# Nanobody substitutions against a DUF1330 domain-containing protein

The target is a DUF1330 domain-containing protein from Lichenicoccus roseus.

Target sequence: MMSAYLIFEFGVTDWEAYRSYSAQAGPLLVRAGAEIVAMSDNATVFEGSKPGVSAIVRFDSMEQASAFYHGDEYAPLRKLRLDATADHSCIAIPGFVMPAPP

Starting nanobody, numbered sequentially along the chain: QVQLQESGGGLVQAGGSLRLSCAASGSTLSNSDLGWYRQAPGKQRELVAAIMLERGKSYANSVKGRFTISRDNAANTVYLQMNSLKPEDTAVYYCNVLGFTRRAGVVDYWGQGTQVTVSS

This is the structural model for those sequences.
């Protein structure tokens, strides 16, 4: 199974609710076996626009990432995040393994 | 492990100013969510001011324009400048740090609190 990465982008509109989300989501991610690879509200923009917060979370597989996102434990936290943010997106992409040279 | 020590509380007359300090030890405050909370007798603890991640700031409506949160990374210290104090600002003020870690995801550290009393 190849690794998978959840990529979050959003602007925070309710900081107290977002802080509550962060405090609960972090431990849940660890219990799910995930790793916070990067997280910042101060990304350097080379092109396009920045919505505020960017985060990259690694899972051991696309199946695990999907199970986390749609799981019963995350569902109330997902709602809290979406209600506390705007211009949000969350995608999952599989890890990339470079082919061996011919 | 982070240890937090608040200072700067005390008794002040309405209209006065105080500056609270929260010195951290055991780790740096970089890339942590920082906050000041307060709890008055008989009330729930409430968020007063926060610095999120690197630069996002938030204030409770009741303190906007009067209180300023700031961070000094060299001193590893978070401040709350409180101006135009009112009797309703009387509370124990707590420093809070949400530290992000690989093992626990987030660890929630709290100081012991410092009393602020505003007399009329």
């Amino acid at each position: 199974m190849m690794s998978a990465y959840l990529i979050f982008e959003f602007g925070v509109t309710d900081w107290e609710a977002y802080r509550s989300y962060s405090a609960q989501a972090g431990p849940l991610l660890v219990r799910a076996g995930a790793e916070i690879v990067a997280m910042s509200d101060n990304a350097t923009v080379f092109e396009g626009s920045k919505p505020g917060v960017s985060a990259i979370v690694r899972f051991d597989s696309m199946e695990q990432a999907s199970a986390f996102y749609h799981g019963d434990e995350y569902a109330p936290l997902r709602k809290l995040r979406l209600d506390a943010t705007a211009d949000h997106s969350c995608i999952a992409i599989p890890g990339f393994v470079m082919p061996a040279p011919p | 492990q982070v240890q937090l020590q608040e200072s700067g509380g005390g008794l002040v007359q309405a209209g006065g100013s105080l500056r609270l300090s929260c010195a951290a030890s055991g780790s740096t405050l970089s890339n942590s969510d920082l906050g000041w909370y307060r709890q008055a007798p008989g009330k729930q603890r409430e968020l007063v001011a926060a610095i999120m991640l690197e630069r996002g700031k938030s204030y409770a409506n009741s303190v906007k324009g009067r209180f300023t949160i700031s961070r000094d990374n060299a001193a590893n210290t978070v401040y709350l400048q409180m101006n135009s104090l009112k009797p309703e600002d009387t509370a124990v003020y707590y420093c809070n740090v949400l530290g992000f870690t690989r093992r626990a995801g987030v660890v929630d550290y709290w100081g012991q609190g410092t009393q602020v009393t505003v007399s009329s």

All structures and outcomes are computed rather than measured, with each effect inferred from how a prediction model scores the interface of one design against another.

## 1. G105R

Binder Gly105, in CDR3, grazes Gly26, Pro27 and Val30 on a target helix. G105R is predicted to be harmless, and the starting design remains the incumbent. The arginine finds no lasting partner, while binder Phe100 shifts from target Met39 to Gly26. This largely nonpolar patch probably has little to offer a charged side chain.

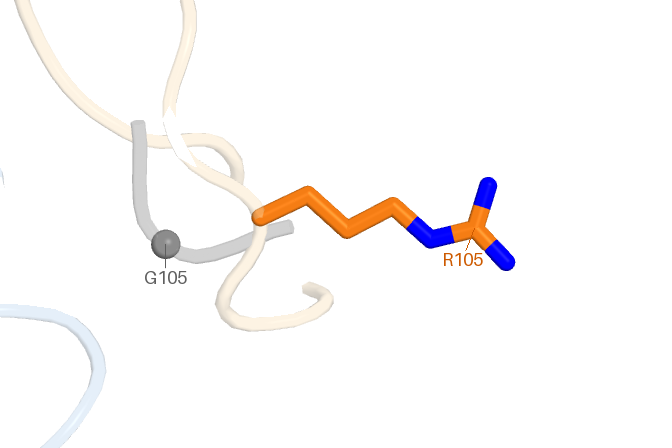
G105R, with the old binder overlaid on the new pose, shows the old side chain in gray and the new in orange, with no target residue (blue in the close-ups) near enough to draw. Here and below, any dashes link polar atoms that lie close in one sampled model; the discussion ignores those that don't recur across predictions.

## 2. D33L

Binder Asp33, in CDR1, makes only marginal contact with target Arg19. With D33L, predicted binding is much stronger, and this mutant becomes the incumbent. Leu33 rests against target Tyr18 and Arg19, and binder Arg102 gains a main-chain hydrogen bond with target Ile36, although a few CDR3 contacts with the helix lapse. The site appears to favor a hydrophobic group that covers the tyrosine ring and the arginine's aliphatic stem over a poorly engaged carboxylate.

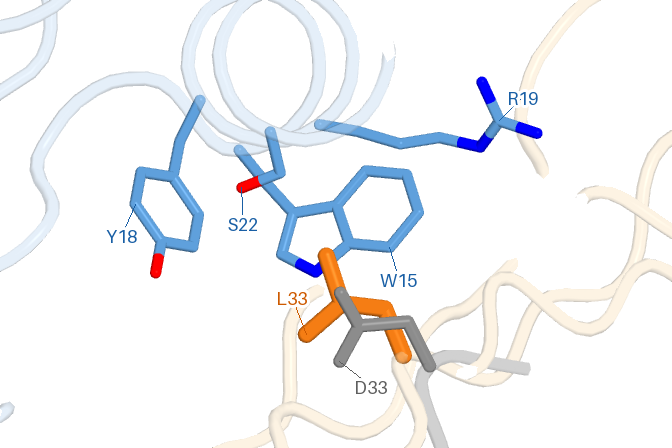
D33L is shown with target Trp15, Tyr18, Arg19 and Ser22.

## 3. T28S + V106T

Binder Thr28, in CDR1, has no persistent target contact, while Val106, in CDR3, lies against target Ala23 and Gly26. By the score the mutant is level with the incumbent, which is retained. Ser28 stays clear of the target, and Thr106 hydrogen-bonds to the Ala23 backbone. The polar contact may simply offset the packing it replaces.

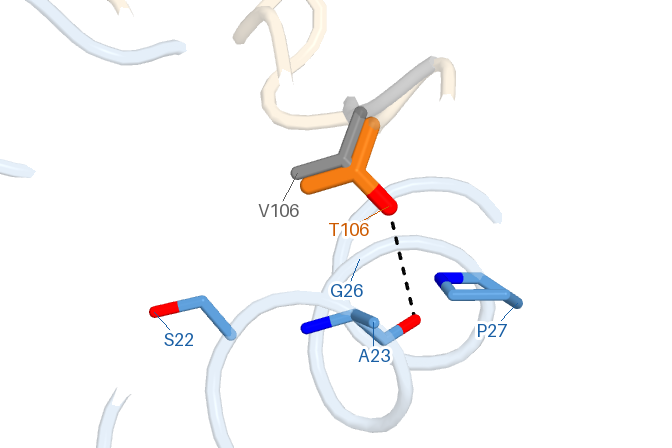
V106T is shown with target Ser22, Ala23, Gly26 and Pro27.

## 4. G56S

Binder Gly56, in CDR2, hydrogen-bonds through its backbone to Asp41 in a target loop. Predicted binding is essentially unchanged by G56S, which is not kept. Ser56 preserves that bond and adds another from its hydroxyl to Asp41. A small polar side chain seems to fit, but its bond may do little more than replace one to water.

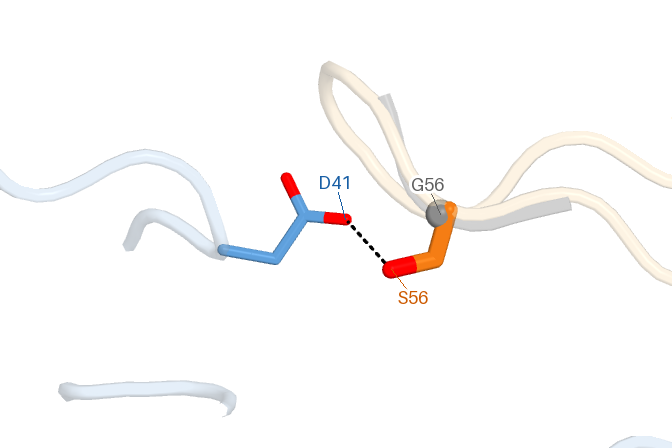
G56S is shown with target Asp41.

## 5. R55E + N96Q

Binder Arg55, in CDR2, hydrogen-bonds to target Asp41 and Asn42 and leans on the latter; Asn96, in CDR3, hydrogen-bonds to target Arg19. The mutant is far inferior by the score and is discarded. Gln96 still bonds to Arg19, but Glu55 loses the arginine's side-chain hydrogen bonds, and binder Arg102 loses its bond with target Ile36. Removing a hydrogen-bond donor and placing an acid near Asp41 is a plausible cause, though neither substitution is tested alone.

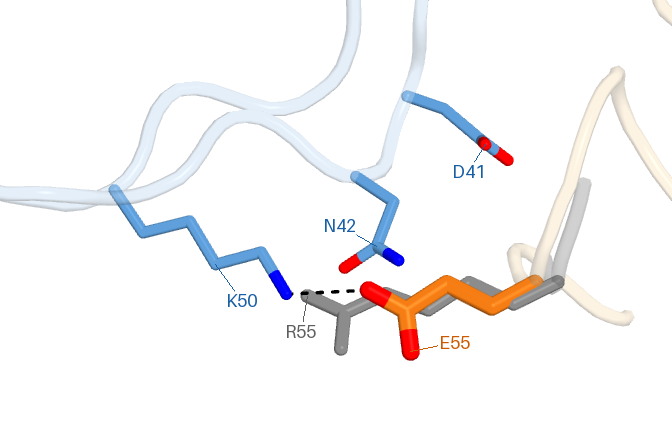
R55E is shown with target Asp41, Asn42 and Lys50.

## 6. L34A + M52G + R55G

Binder Leu34, in CDR1, brushes target Trp15. In CDR2, Met52 sits against target Val12, Trp15 and Tyr18, and Arg55 bonds to Asp41 and Asn42. Predicted binding is much weaker, so the incumbent stands. Ala34 has no lasting contact, the glycines only skim the target, and binder Leu47 and Leu53 also lose packing. Stripping two interface side chains and making CDR2 more flexible may explain the loss, but the blame cannot be divided.

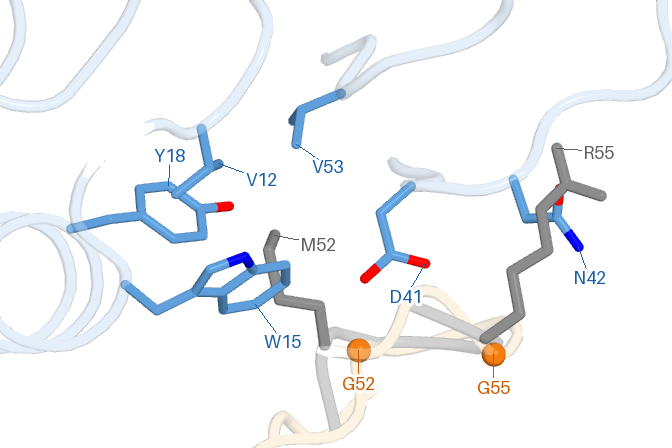
M52G and R55G are shown with target Val12, Trp15, Tyr18, Asp41, Asn42 and Val53.

## 7. A104R + V106T

In the binder's CDR3, Ala104 lightly touches target Val30, and Val106 lies against Ala23 and Gly26. The pair is predicted to be helpful and joins D33L in the incumbent. Thr106 hydrogen-bonds to the backbone of target Ser22 and Ala23 and nestles against Ser22 and Gly26, whereas Arg104 only grazes Gly26, Pro27 and Val30. These small helix residues leave the main chain accessible, which may suit a hydroxyl. V106T gave no gain alongside T28S, however, so the credit belongs to the pair.

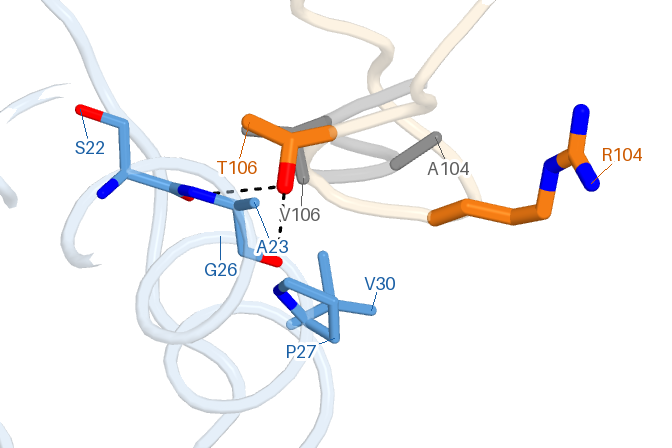
V106T and A104R are shown with target Ser22, Ala23, Gly26, Pro27 and Val30.

## 8. M52G + T101F

Binder Met52 contacts target Val12, Trp15 and Asp41, while Thr101, in CDR3, has no stable partner. This mutant proves far inferior by the score and is dropped. The model cannot place it on the target with confidence, so no new contacts can be described. Losing the methionine's packing may matter in this background, but its effect cannot be separated from that of Phe101.

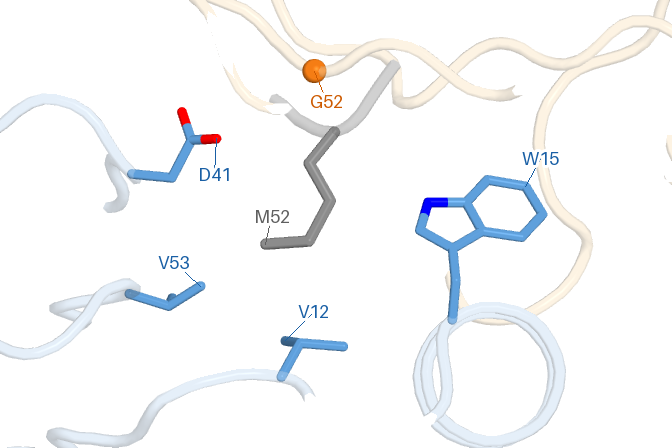
M52G is shown with target Val12, Trp15, Asp41 and Val53, with the mutant overlaid on the earlier design's pose.

## 9. M52E + G56Y + F100I

Binder Met52 contacts target Val12, Trp15 and Asp41, Gly56 bonds to Asp41, and Phe100, in CDR3, rests on Met39. Together the substitutions are predicted to be very harmful, and none is kept. Yet Glu52 forms a salt bridge with target Arg19, Tyr56 reaches Trp15, and Ile100 meets Ile36 and Met39. These contacts do not explain the result; partly burying a charge, crowding the CDR2 turn and removing an aromatic ring are all possible costs.

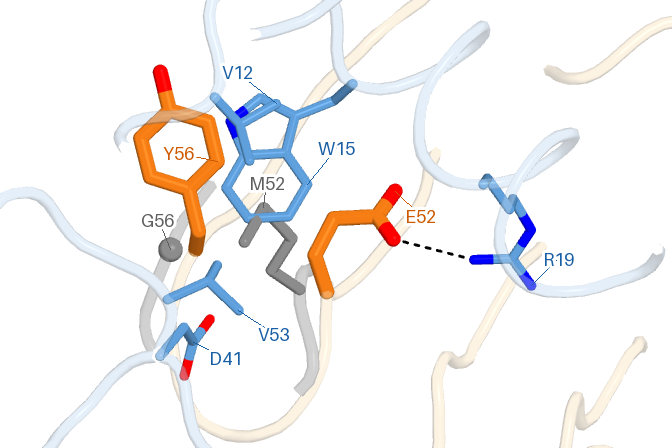
M52E and G56Y are shown with target Val12, Trp15, Arg19, Asp41 and Val53.

## 10. F100S

Binder Phe100 lies against Met39 on a target strand. F100S makes predicted binding much weaker, and the incumbent keeps its phenylalanine. Ser100 holds no lasting contact, and new packing by binder Leu53 and Leu98 does not compensate. This single substitution suggests that the surface around Met39 needs a large nonpolar cover, which a short polar side chain cannot supply.

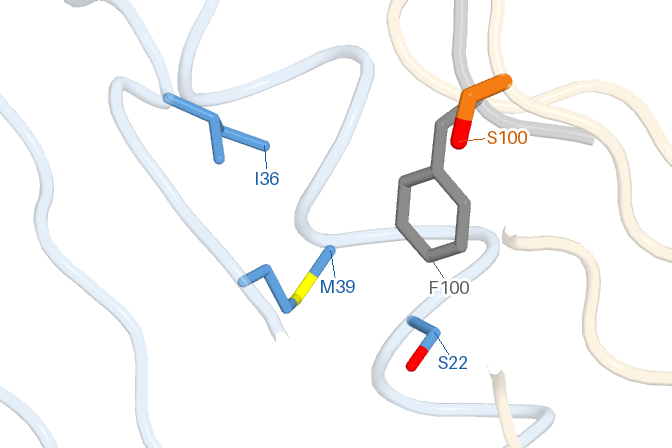
F100S is shown with target Ser22, Ile36 and Met39.

## 11. L34R + T106E

Binder Leu34 brushes target Trp15, and Thr106 bonds to the backbone of Ser22 and Ala23. By the score the mutant is greatly inferior, leaving the incumbent in place. Glu106 still touches target Ser22 and Gly26 but loses the hydrogen bonds, as expected of a carboxylate facing backbone carbonyls. Arg34 gains nothing, and binder Leu33 slips from target Arg19 to Trp15. Position 34 usually points into a nanobody's core, so either new charge could be responsible.

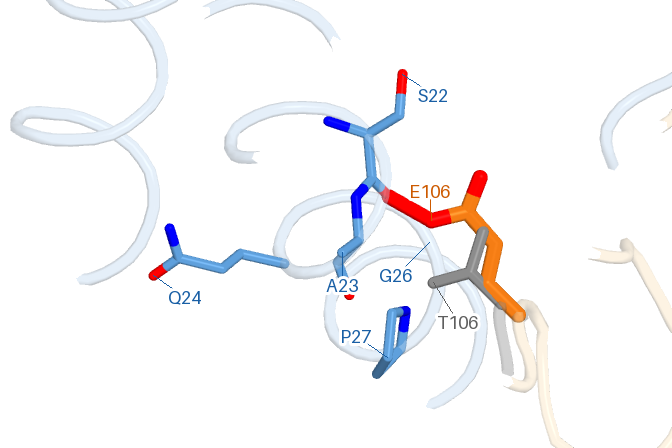
T106E is shown with target Ser22, Ala23, Gln24, Gly26 and Pro27.

## 12. R55A + F100V

Binder Arg55 bonds to target Asp41 and Asn42, and Phe100 covers Met39. Predicted binding is far weaker with this pair, which is not adopted. Ala55 keeps the backbone bond to Asp41, but both it and binder Glu54 lack the former hydrogen bonds to Asn42. Val100 scarcely reaches target Ile36 and Met39. The loss fits the need for bulk suggested by F100S, although the missing arginine may also contribute.

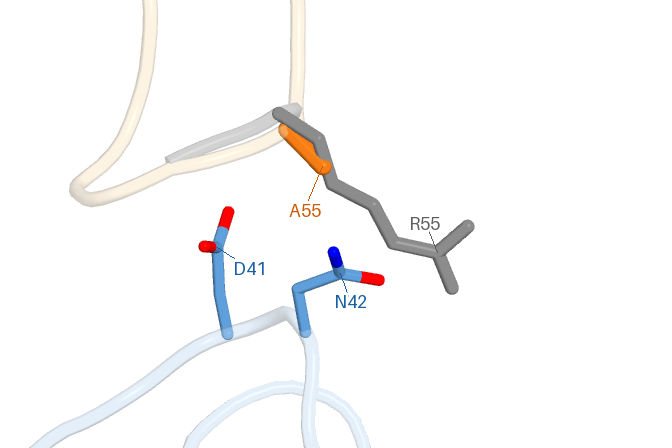
R55A is shown with target Asp41 and Asn42.

## 13. L34A + L53I + T101F

Binder Leu34 brushes target Trp15; Leu53, in CDR2, lies along Met39, Ser40 and Asp41; and Thr101 has no stable partner. The mutant is superior by the score, and all three substitutions enter the incumbent. Ile53 packs against Met39 alone, while Ala34 and Phe101 only graze Trp15 and Ile36, respectively. Elsewhere, binder Phe100 gains contact with target Ser22, and Arg102 regains its packing against Glu35 and main-chain bond with Ile36. The benefit may therefore be indirect, through a better-seated CDR3, and no single substitution can claim it.

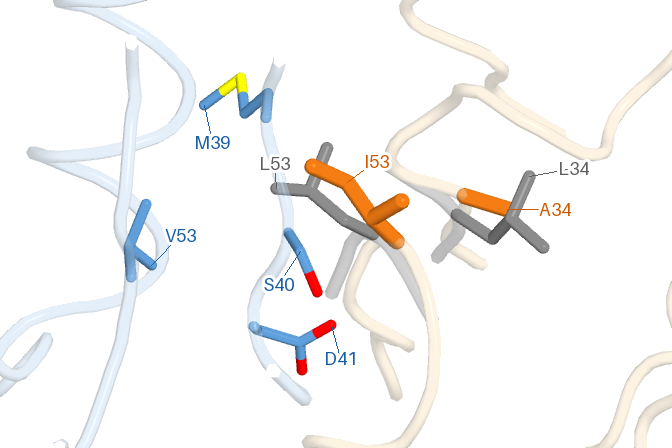
L53I and L34A are shown with target Met39, Ser40, Asp41 and Val53.

## 14. G99L

Binder Gly99, in CDR3, makes no sustained contact with the target. G99L is predicted to be harmless but brings no gain, so it is not carried forward. Leu99 is equally unengaged, and its side chain presumably points away from the interface.

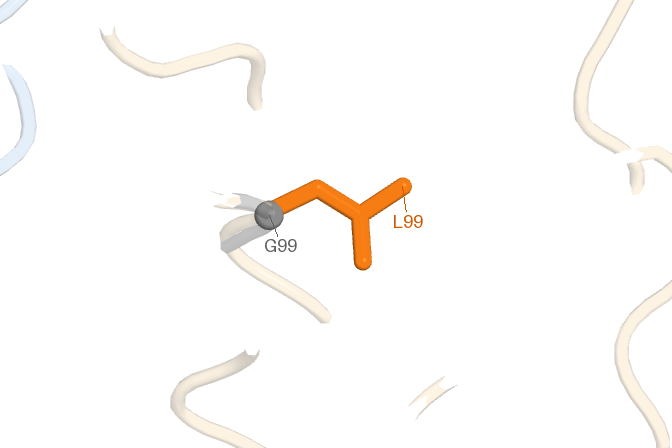
G99L is shown with no target residue close enough to draw.

## 15. M52G + G56S + V107A

Binder Met52 contacts target Trp15, Tyr18 and Asp41, Gly56 bonds to Asp41, and Val107, in CDR3, has no regular target partner. The combination is predicted to be very harmful and is set aside. No reliable binding arrangement emerges, so contacts cannot explain the result. Shortening both Met52 and Val107 might remove interface packing and internal loop support at once.

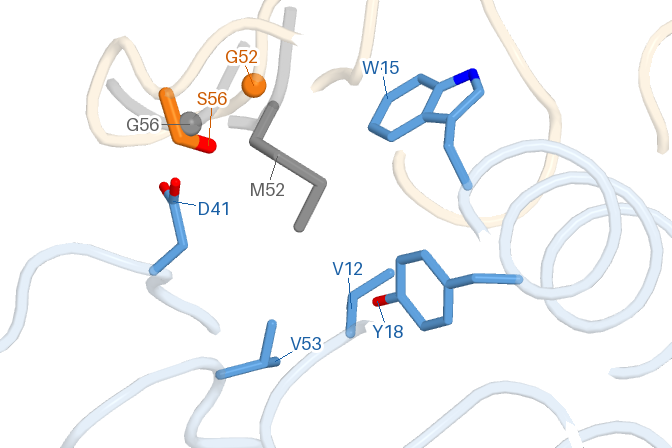
M52G and G56S are shown with target Val12, Trp15, Tyr18, Asp41 and Val53, with the mutant overlaid on the earlier design's pose.

## 16. S30I + R55G + G56S

Binder Ser30, in CDR1, has no lasting target contact, while Arg55 bonds to target Asp41 and Asn42 and Gly56 to Asp41. Predicted binding is much weaker, and the incumbent is unchanged. The mutant's position on the target is too uncertain to assign contacts. Because G56S alone was neutral earlier, losing Arg55 is a reasonable suspect, though S30I cannot be excluded.

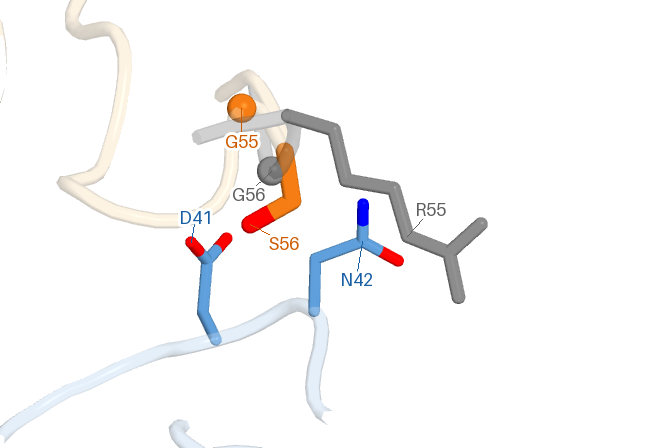
R55G and G56S are shown with target Asp41 and Asn42, with the mutant overlaid on the earlier design's pose.

## 17. M52G + G56S

Binder Met52 contacts target Trp15, Tyr18 and Asp41, and Gly56 bonds to Asp41 through its backbone. The mutant scores about the same as the incumbent and does not replace it. Gly52 gives up most of the packing, but Ser56 adds a side-chain hydrogen bond to Asp41 and binder Ile53 adds a backbone one, which may compensate. Met52 is thus dispensable in this setting. Mutant 15 differs only by V107A, which implicates binder Val107 in this background, perhaps as a support for CDR3.

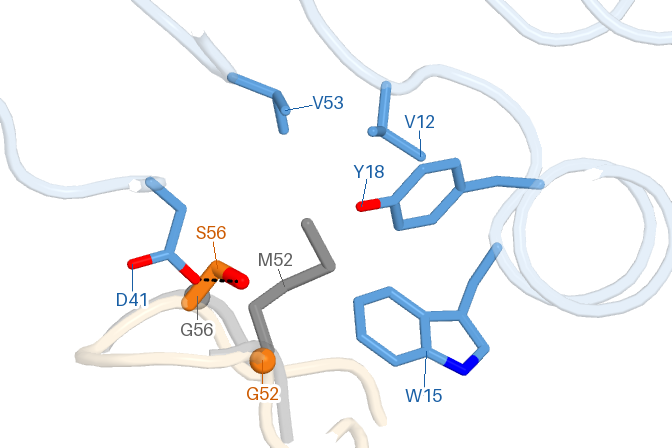
M52G and G56S are shown with target Val12, Trp15, Tyr18, Asp41 and Val53.

## 18. G56R + R102H + R104L

Binder Gly56 bonds to target Asp41. In CDR3, Arg102 forms a salt bridge with target Glu35 and a main-chain bond with Ile36, and Arg104 grazes Val30. The mutant is far inferior by the score and is not retained. Arg56 loses the bond to Asp41, His102 keeps the Ile36 bond but not the salt bridge, and Leu104 remains peripheral. Bulk in the CDR2 turn and the lost charge pair are both plausible causes.

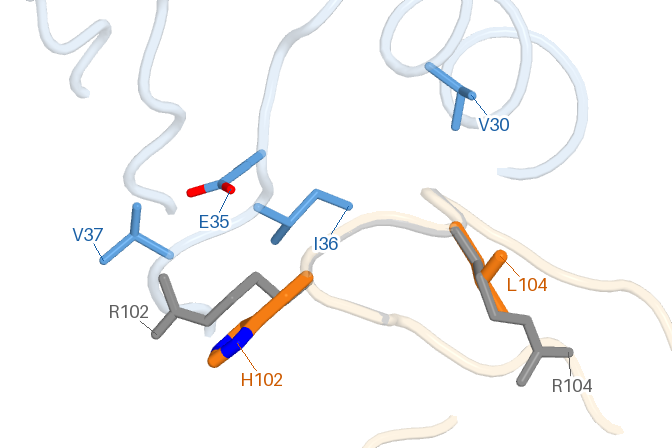
R102H and R104L are shown with target Val30, Glu35, Ile36 and Val37.

## 19. K57T

Binder Lys57, in CDR2, has no persistent partner on the target. K57T leaves predicted binding about the same, and the incumbent stays. Thr57 also makes no lasting contact, suggesting that this position faces solvent.

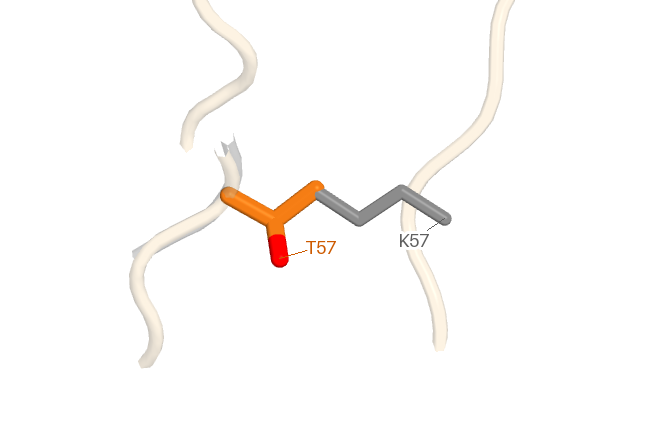
K57T is shown with no target residue close enough to draw.

## Final design and what the predictions favor

The best design is mutant 13, which carries D33L + L34A + L53I + T101F + A104R + V106T. Its predicted binding is much stronger than that of the starting nanobody, and its interface is modelled with confidence.

Final sequence: QVQLQESGGGLVQAGGSLRLSCAASGSTLSNSLAGWYRQAPGKQRELVAAIMIERGKSYANSVKGRFTISRDNAANTVYLQMNSLKPEDTAVYYCNVLGFFRRRGTVDYWGQGTQVTVSS

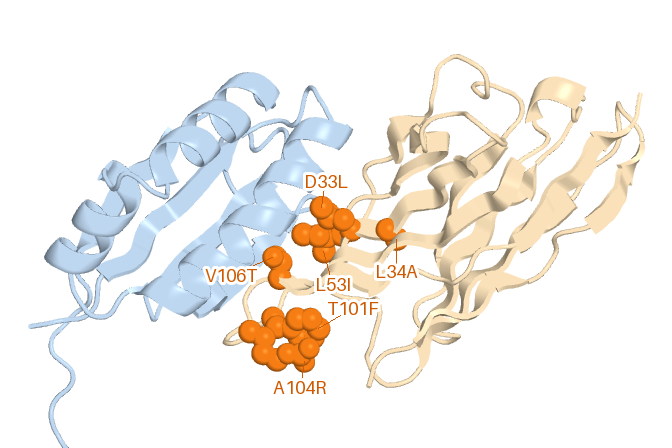
The final complex is shown with the target in pale blue, the binder in pale orange and the side chains that differ from the start as orange spheres.

The predictions most clearly favor two hydrophobic binder residues, each supported by a single substitution: leucine at 33, against target Tyr18 and Arg19, and phenylalanine at 100, against Met39 and Ser22. Binder Leu47, Ala50, Met52 and Ser58 surround target Trp15, although Met52 can give way to glycine when Ser56 is present and Val107 is retained.

Polar contacts complete the modelled interface. The backbone of binder residues 54 to 56 bonds to target Asp41, with Arg55 reaching Asn42 and glycine or serine fitting at 56. Binder Arg102 and Arg103 pair with target Glu35, Asn96 and Asp108 engage Arg19, and Thr106 offers a hydroxyl to the helix backbone at Ser22.

The predictions argue against aspartate at binder position 33 and a small side chain at 100. Replacing Arg55 or Arg102, placing bulk at 56, and introducing charge at 34, 52 or 106 also look unfavorable, though each is seen only in combination. Substitutions at binder positions 57, 99 and 105, where the new side chains find no partner, change little, and added hydrogen bonds or salt bridges do not by themselves ensure stronger predicted binding.